The starting design is a 90-residue minibinder that lays two helices against a largely helical face of its target, mitochondrial cytochrome c oxidase subunit 12 from Dikarya. All structures and binding outcomes described here come from computational prediction, not from experiment.

Target sequence: MSDNIELKTVGFDARFPQMNQTKHCFSAYLDYHKCINVKGEDFAPCKVFWRTYNSLCPSAWVEEWDTQRGMY

Starting design: SDSDITLEEILDFLRAVIEVLEDNDMSEEEYLEFGKIVVRTMRKFVKKQGLDDKLAKLFEDVLKTAKDLKDLLEFMEEIVEEIEEIIENQ

The predicted pose of the binder on its target:
Amino acid sequence: MSDNIELKTVGFDARFPQMNQTKHCFSAYLDYHKCINVKGEDFAPCKVFWRTYNSLCPSAWVEEWDTQRGMY
Amino acid sequence: SDSDITLEEILDFLRAVIEVLEDNDMSEEEYLEFGKIVVRTMRKFVKKQGLDDKLAKLFEDVLKTAKDLKDLLEFMEEIVEEIEEIIENQ
């Protein structure tokens, strides 16, 4: 009952065991932007990648990456 | 504690990025820009923390000289080797 669990639930992906979160983080960031580039920002299935990288990547890094992509 | 980054974390992240970018179709301009975003981010954090001024300069030089994704990846591998030497000599 007193467990503080920070559950970082991401979609299962056999390419990236839990020990290699860094590869999974960056791969998901790329996959999200590739997905929305092809399907559009409103294509809901792309959001699985968005949730993955926001769960795995350091938030300060994502903020900087987005800033440099011109997301203002 | 803060959002401080270590040389070992930079090394691990650069290796991961190199592997991911090598596994994709690397002819596209979009992937070059993703790679540059990573390098600019590393440079910013290295400079902000004062971690290693020479390393920050190496990242900056890569950004000025890399003309395609293949160049960028080759330069990133050279930076990986430099970081490995820095860590080994600590």
């Amino acid at each position: 009952m007193s467990d503080n669990i920070e559950l970082k639930t991401v979609g299962f992906d056999a390419r990236f065991p839990q020990m290699n979160q860094t590869k999974h983080c960056f791969s998901a960031y790329l996959d999200y932007h590739k997905c929305i580039n092809v399907k559009g920002e409103d294509f809901a299935p792309c959001k699985v990648f968005w949730r993955t990288y926001n769960s795995l990547c350091p938030s300060a890094w994502v903020e900087e990456w987005d800033t440099q992509r011109g997301m203002y | 504690s803060d959002s401080d980054i270590t040389l070992e974390e930079i090394l691990d992240f650069l290796r991961a990025v190199i592997e991911v970018l090598e596994d994709n179709d690397m002819s596209e301009e979009e992937y070059l820009e993703f790679g540059k975003i990573v390098v600019r981010t590393m440079r910013k954090f290295v400079k902000k923390q004062g971690l290693d001024d020479k390393l920050a300069k190496l990242f900056e030089d890569v950004l000025k000289t890399a003309k395609d994704l293949k160049d960028l990846l080759e330069f990133m591998e050279e930076i990986v080797e430099e970081i490995e030497e820095i860590i080994e000599n600590q």

The binder's first helix runs past target T22, K23, F26 and S27, with binder F13 also reaching target W61 and W65. Its second helix stretches from target L30 and K34 at one end to A60 and W61 at the other. Salt bridges join binder E19 to target K23 and binder K44 to target E64. Every edit below is to the binder, and each design is built on and compared with the running best, initially this starting design.

I5L+R40N is disfavored by the calculation. Before the edits, binder I5, in the N-terminal loop, rests on target W61, and R40, in the second helix, lies against target Q68. The new design cannot be placed reliably on the target. Asparagine has less reach than arginine and suits helices poorly, but either edit could be responsible.

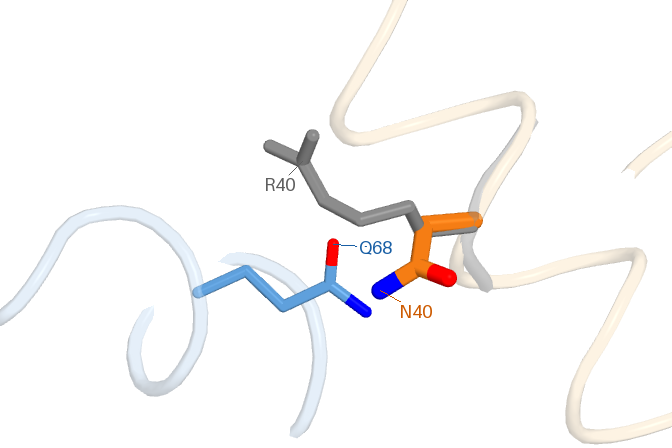
R40N beside target Q68, with the variant laid onto the earlier pose; in close-ups the old side chain is gray, the new one orange and target residues blue. Only one of the repeated predictions is pictured each time, with dashes for its possible hydrogen bonds; the text counts only contacts that most of the models share.

I37V+K44G, both in the second helix, gives a poorer predicted binder. Binder I37 sits against target W65, Q68 and R69, while K44 pairs with target E64. The variant's position is uncertain, so its contacts cannot be read. Valine trims the nonpolar side chain, and glycine removes the charge and tends to loosen a helix; both could contribute.

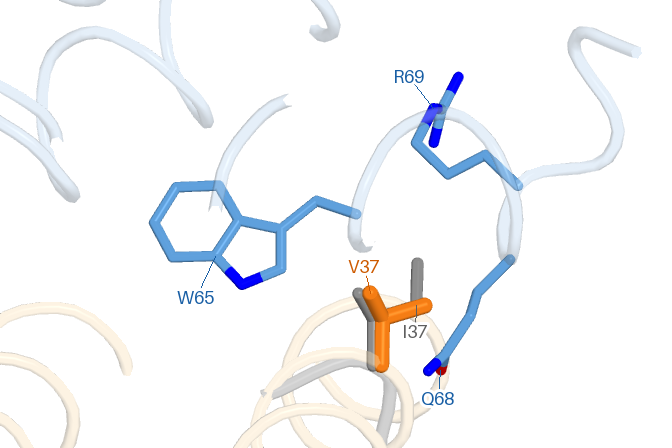
I37V with target W65, Q68 and R69, the variant laid onto the earlier pose.

With Y31A+F34M, the modelled interface improves. In the second helix, binder Y31 had touched target L30 and hydrogen-bonded to target K34, whereas alanine makes no lasting contact. Methionine at binder position 34 keeps target Y29 and L30 but gives up H33 and R69, and binder M26 now settles against L30. Shedding bulky rings may let this end seat more comfortably, though the edits' shares cannot be separated. Both enter the running best.

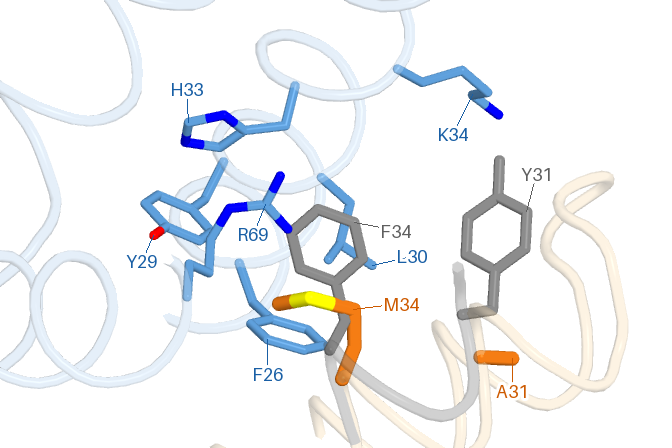
F34M+Y31A among target F26, Y29, L30, H33, K34 and R69.

K36Y+I37Q is predicted to weaken binding greatly. Of these second-helix residues, K36 only grazes target Q68, while I37 is nestled against target W65, Q68 and R69. No dependable arrangement of the complex emerges. A polar amide may be a poor substitute for isoleucine beside a tryptophan ring, but the added tyrosine could also be at fault.

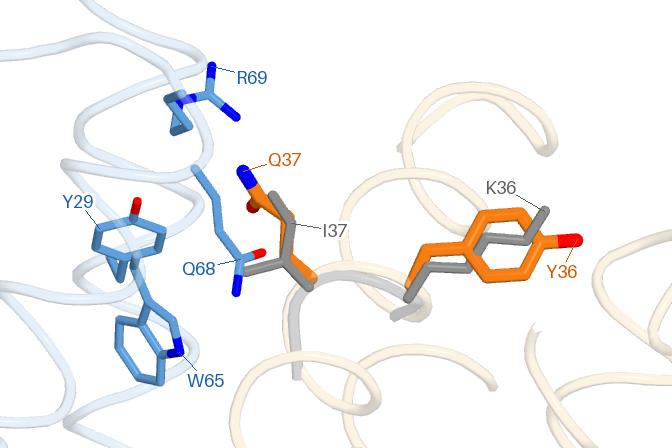
I37Q+K36Y near target Y29, W65, Q68 and R69.

V20W+I37T is strongly disfavored by the calculation. Binder V20, in the first helix, fits against target K23, F26 and S27, and I37 covers target W65 from the second. Again the binder finds no well-defined placement. Tryptophan may crowd the valine's site, while threonine makes position 37 smaller and more polar, and this pair cannot tell those effects apart.

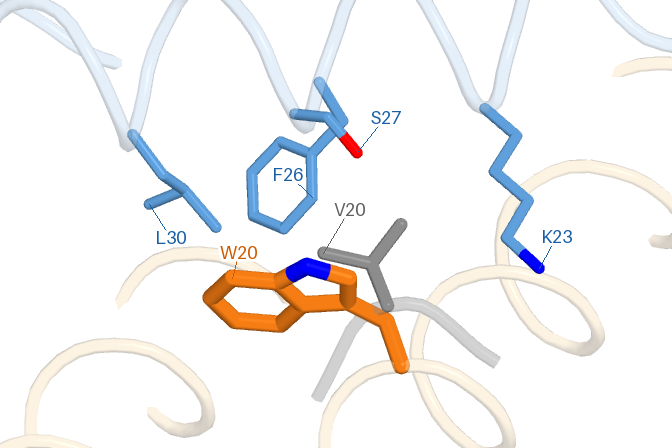
V20W with target K23, F26, S27 and L30.

Under R15Q+V20A, both in the first helix, the modelled interface deteriorates. Binder R15 had leaned on target M19, and glutamine holds no regular contact. Alanine at position 20 still meets target F26 but loses K23 and S27. Each shorter side chain covers less of the target, which plausibly adds up to the decline.

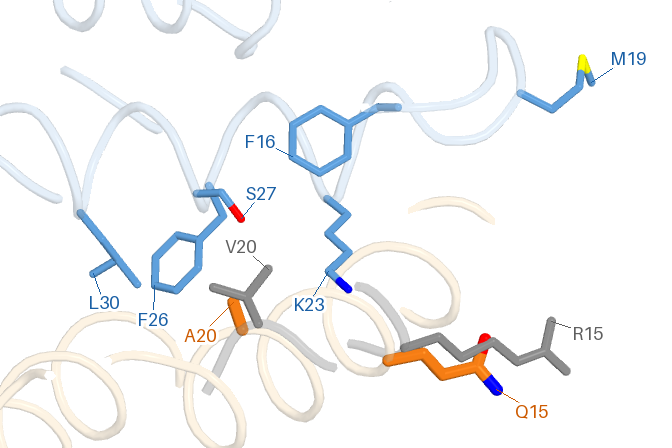
V20A+R15Q near target F16, M19, K23, F26, S27 and L30.

A16P is predicted to be damaging. In the first helix, alanine lies against target T22 and K23; proline keeps both and also touches M19, so lost contacts do not explain the result. The likelier cause is the backbone, since proline lacks the amide hydrogen that helical hydrogen bonding needs.

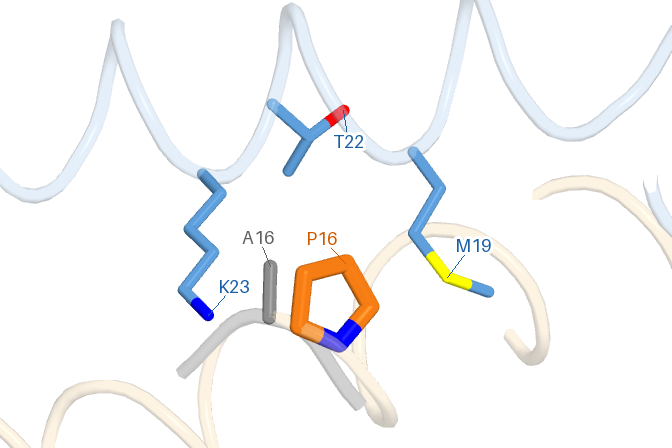
A16P beside target M19, T22 and K23.

D23E+N24K is predicted to strengthen binding. At the end of the first helix, binder D23 had no consistent partner, but the longer glutamate forms a salt bridge with target K23. In the following loop, N24 had only brushed target L30 and K34. Lysine there hydrogen-bonds to target S27, lies along S27 and L30, and pairs with target D31. The backbone of binder D25 also gains a hydrogen bond to target K34, and binder M34 reaches target F26. Matching charges at the rim probably help, and both edits are carried forward together.

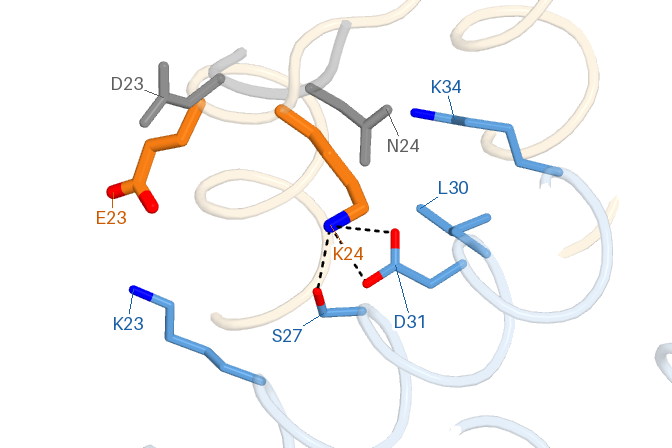
N24K+D23E with target K23, S27, L30, D31 and K34.

The calculation disfavors S3V+E19Y. Binder S3, in the N-terminal loop, scarcely meets target A60, and valine makes no sustained contact. In the first helix, E19 had touched target M19 and formed a salt bridge with target K23. Tyrosine lies against that lysine without balancing its charge, and the bridge from binder E23 disappears too. These electrostatic losses seem the likelier cause, although S3V is not tested alone.

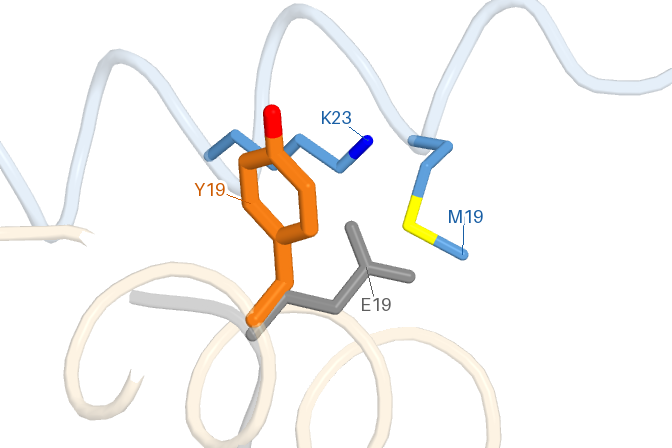
E19Y beside target M19 and K23.

D12N is predicted to be tolerated, with essentially no change. Asparagine preserves this first-helix position's hydrogen bond to target T22 and adds a contact with target M19. A hydroxyl can bond to either an amide or a carboxylate, so the charge appears dispensable here. The running best keeps D12.

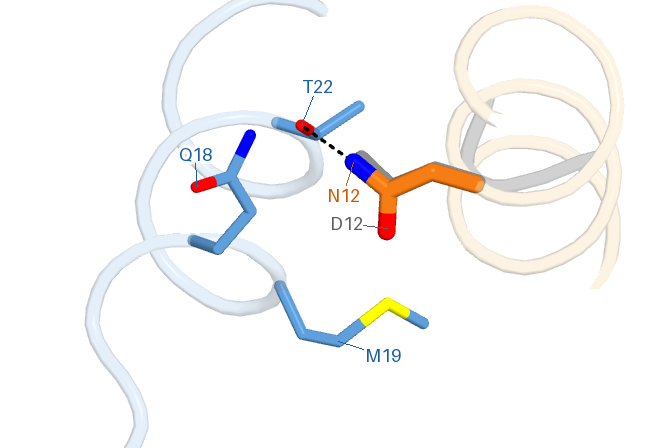
D12N near target Q18, M19 and T22.

M34L makes a much poorer predicted binder. From the second helix, methionine spans target F26, Y29 and L30, but leucine retains only L30. The two are similarly hydrophobic, so shape probably matters: the shorter, branched leucine misses Y29, which both methionine and the original phenylalanine reach.

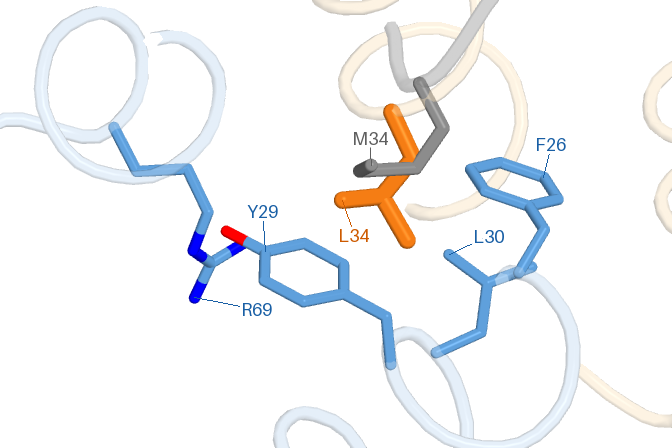
M34L with target F26, Y29, L30 and R69.

With F13K+F45D, the modelled interface deteriorates sharply. Lysine at position 13 in the first helix keeps target T22 and W61 but loses F26 and W65. In the second helix, F45 had covered target A60 and W61, whereas aspartate offers just a hydrogen bond to W61. Binder V38 and T41 gain contacts with target W65 and W61 respectively, but binder I5 leaves W61 and D12 loses its bond to T22. Putting charges against this aromatic patch is probably costly, though the cost cannot be divided between the edits.

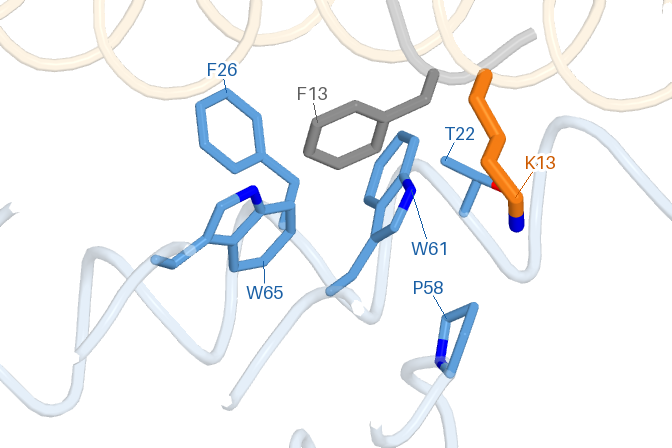
F13K among target T22, F26, P58, W61 and W65.

S3N+A16L is predicted to be severely damaging. Binder S3 is a loop residue with only a glancing contact to target A60, whereas A16 sits close against target M19, T22 and K23. The resulting complex is too uncertain to interpret. Leucine may be too large where the first helix approaches the target so closely, but S3N cannot be excluded.

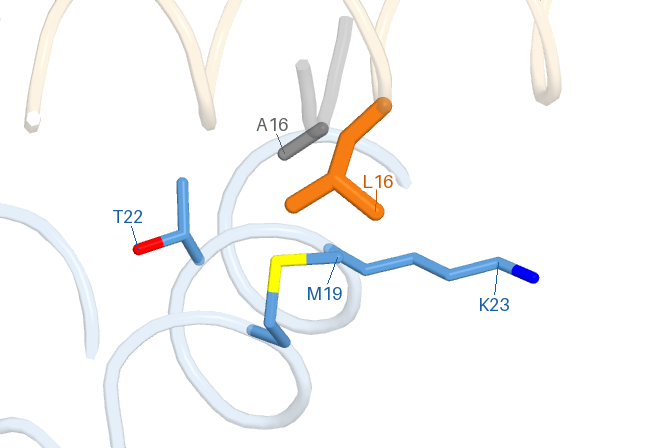
A16L beside target M19, T22 and K23.

V20E is predicted to weaken binding. Glutamate keeps target F26 but loses the valine's contacts with K23 and S27. The hydrogen bond from binder D12 to target T22 and the salt bridge from binder E23 to target K23 also vanish. Despite the nearby lysine, this spot seems to suit a compact nonpolar group, a reading consistent with the alanine and tryptophan designs.

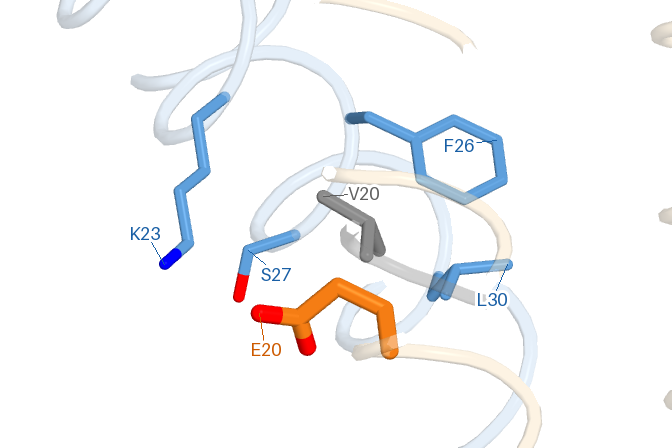
V20E with target K23, F26, S27 and L30.

E23N+T41L is heavily disfavored by the calculation. The first edit removes the charge that pairs with target K23. The second enlarges a small second-helix residue tucked against target E64 and W65. The binder's placement becomes unreliable, and the lost charge, crowding by leucine, or both could be the reason.

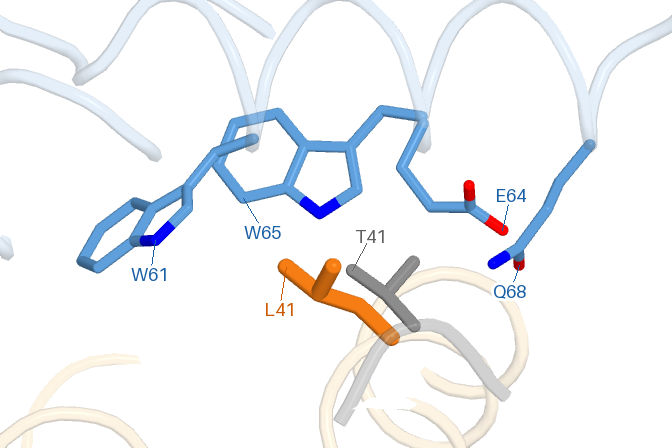
T41L near target W61, E64, W65 and Q68.

F13M is predicted to be advantageous. Methionine holds on to target T22, W61 and W65 while giving up F26. Nearby in the first helix, binder E9 now hydrogen-bonds to and rests against target W61, and binder I10 also meets that ring. A flexible side chain that stays nonpolar, unlike lysine, may let the helix settle more closely around the tryptophan. The edit joins the running best.

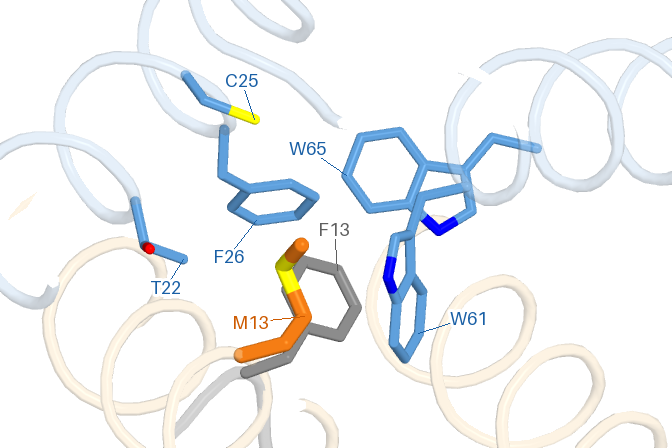
F13M among target T22, C25, F26, W61 and W65.

D12N+V38F yields a far poorer predicted binder. Asparagine touches target M19 but this time loses the hydrogen bond to T22. In the second helix, V38 had met only target F26, whereas phenylalanine also reaches L30 and W65. Binder T41 gains a hydrogen bond to target Q68, yet E9 and I10 lose hold of W61. Since D12N alone was neutral in an earlier background, V38F is the likelier cause: its ring may add local contacts while pushing the rest of the interface out of position.

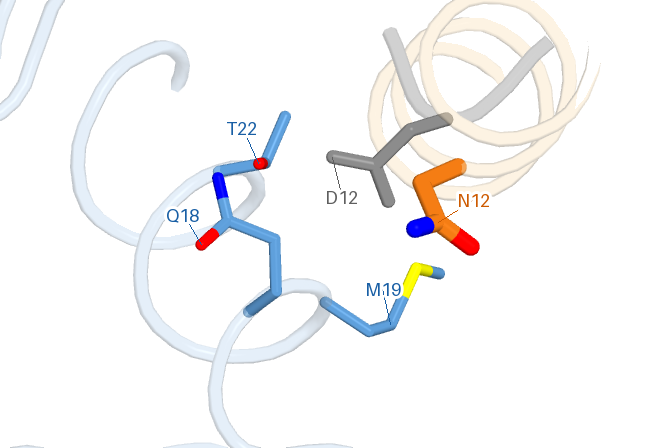
D12N near target Q18, M19 and T22.

The best design overall carries F13M+D23E+N24K+Y31A+F34M. It is a far better predicted binder than the start, and its interface is modelled with confidence.

Final design: SDSDITLEEILDMLRAVIEVLEEKDMSEEEALEMGKIVVRTMRKFVKKQGLDDKLAKLFEDVLKTAKDLKDLLEFMEEIVEEIEEIIENQ

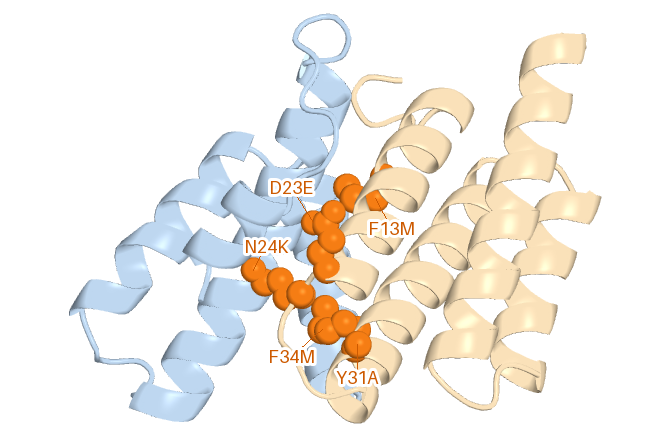
The whole final complex, with the target pale blue, the binder pale orange and side chains that differ from the start shown as orange spheres.

For this target, the predictions favor well-fitted, mostly nonpolar cover over the aromatic residues F26, W61 and W65. Binder V17, V20, L21 and V38 surround F26, while I10, M13, M42 and F45 gather on W61, and I37 and T41 lie against W65. Flexible methionine suits binder position 13 and also position 34, where it spans target F26, Y29 and L30. Small residues appear preferable at binder positions 16, 38 and 41, and isoleucine at 37, though that evidence comes largely from paired edits.

Around this core, the predictions favor complementary polar groups: acidic binder residues at 19 and 23 for target K23, lysine at 24 for target D31 and S27, and lysine at 44 for target E64. Binder position 12 offers a hydrogen bond to target T22, and E9 and R40 bond to target W61 and Q68. The calculations argue against charges on the aromatic patch, proline within the first helix, leucine at 34, removal of the salt bridges, and extra bulk where the helices already fit closely.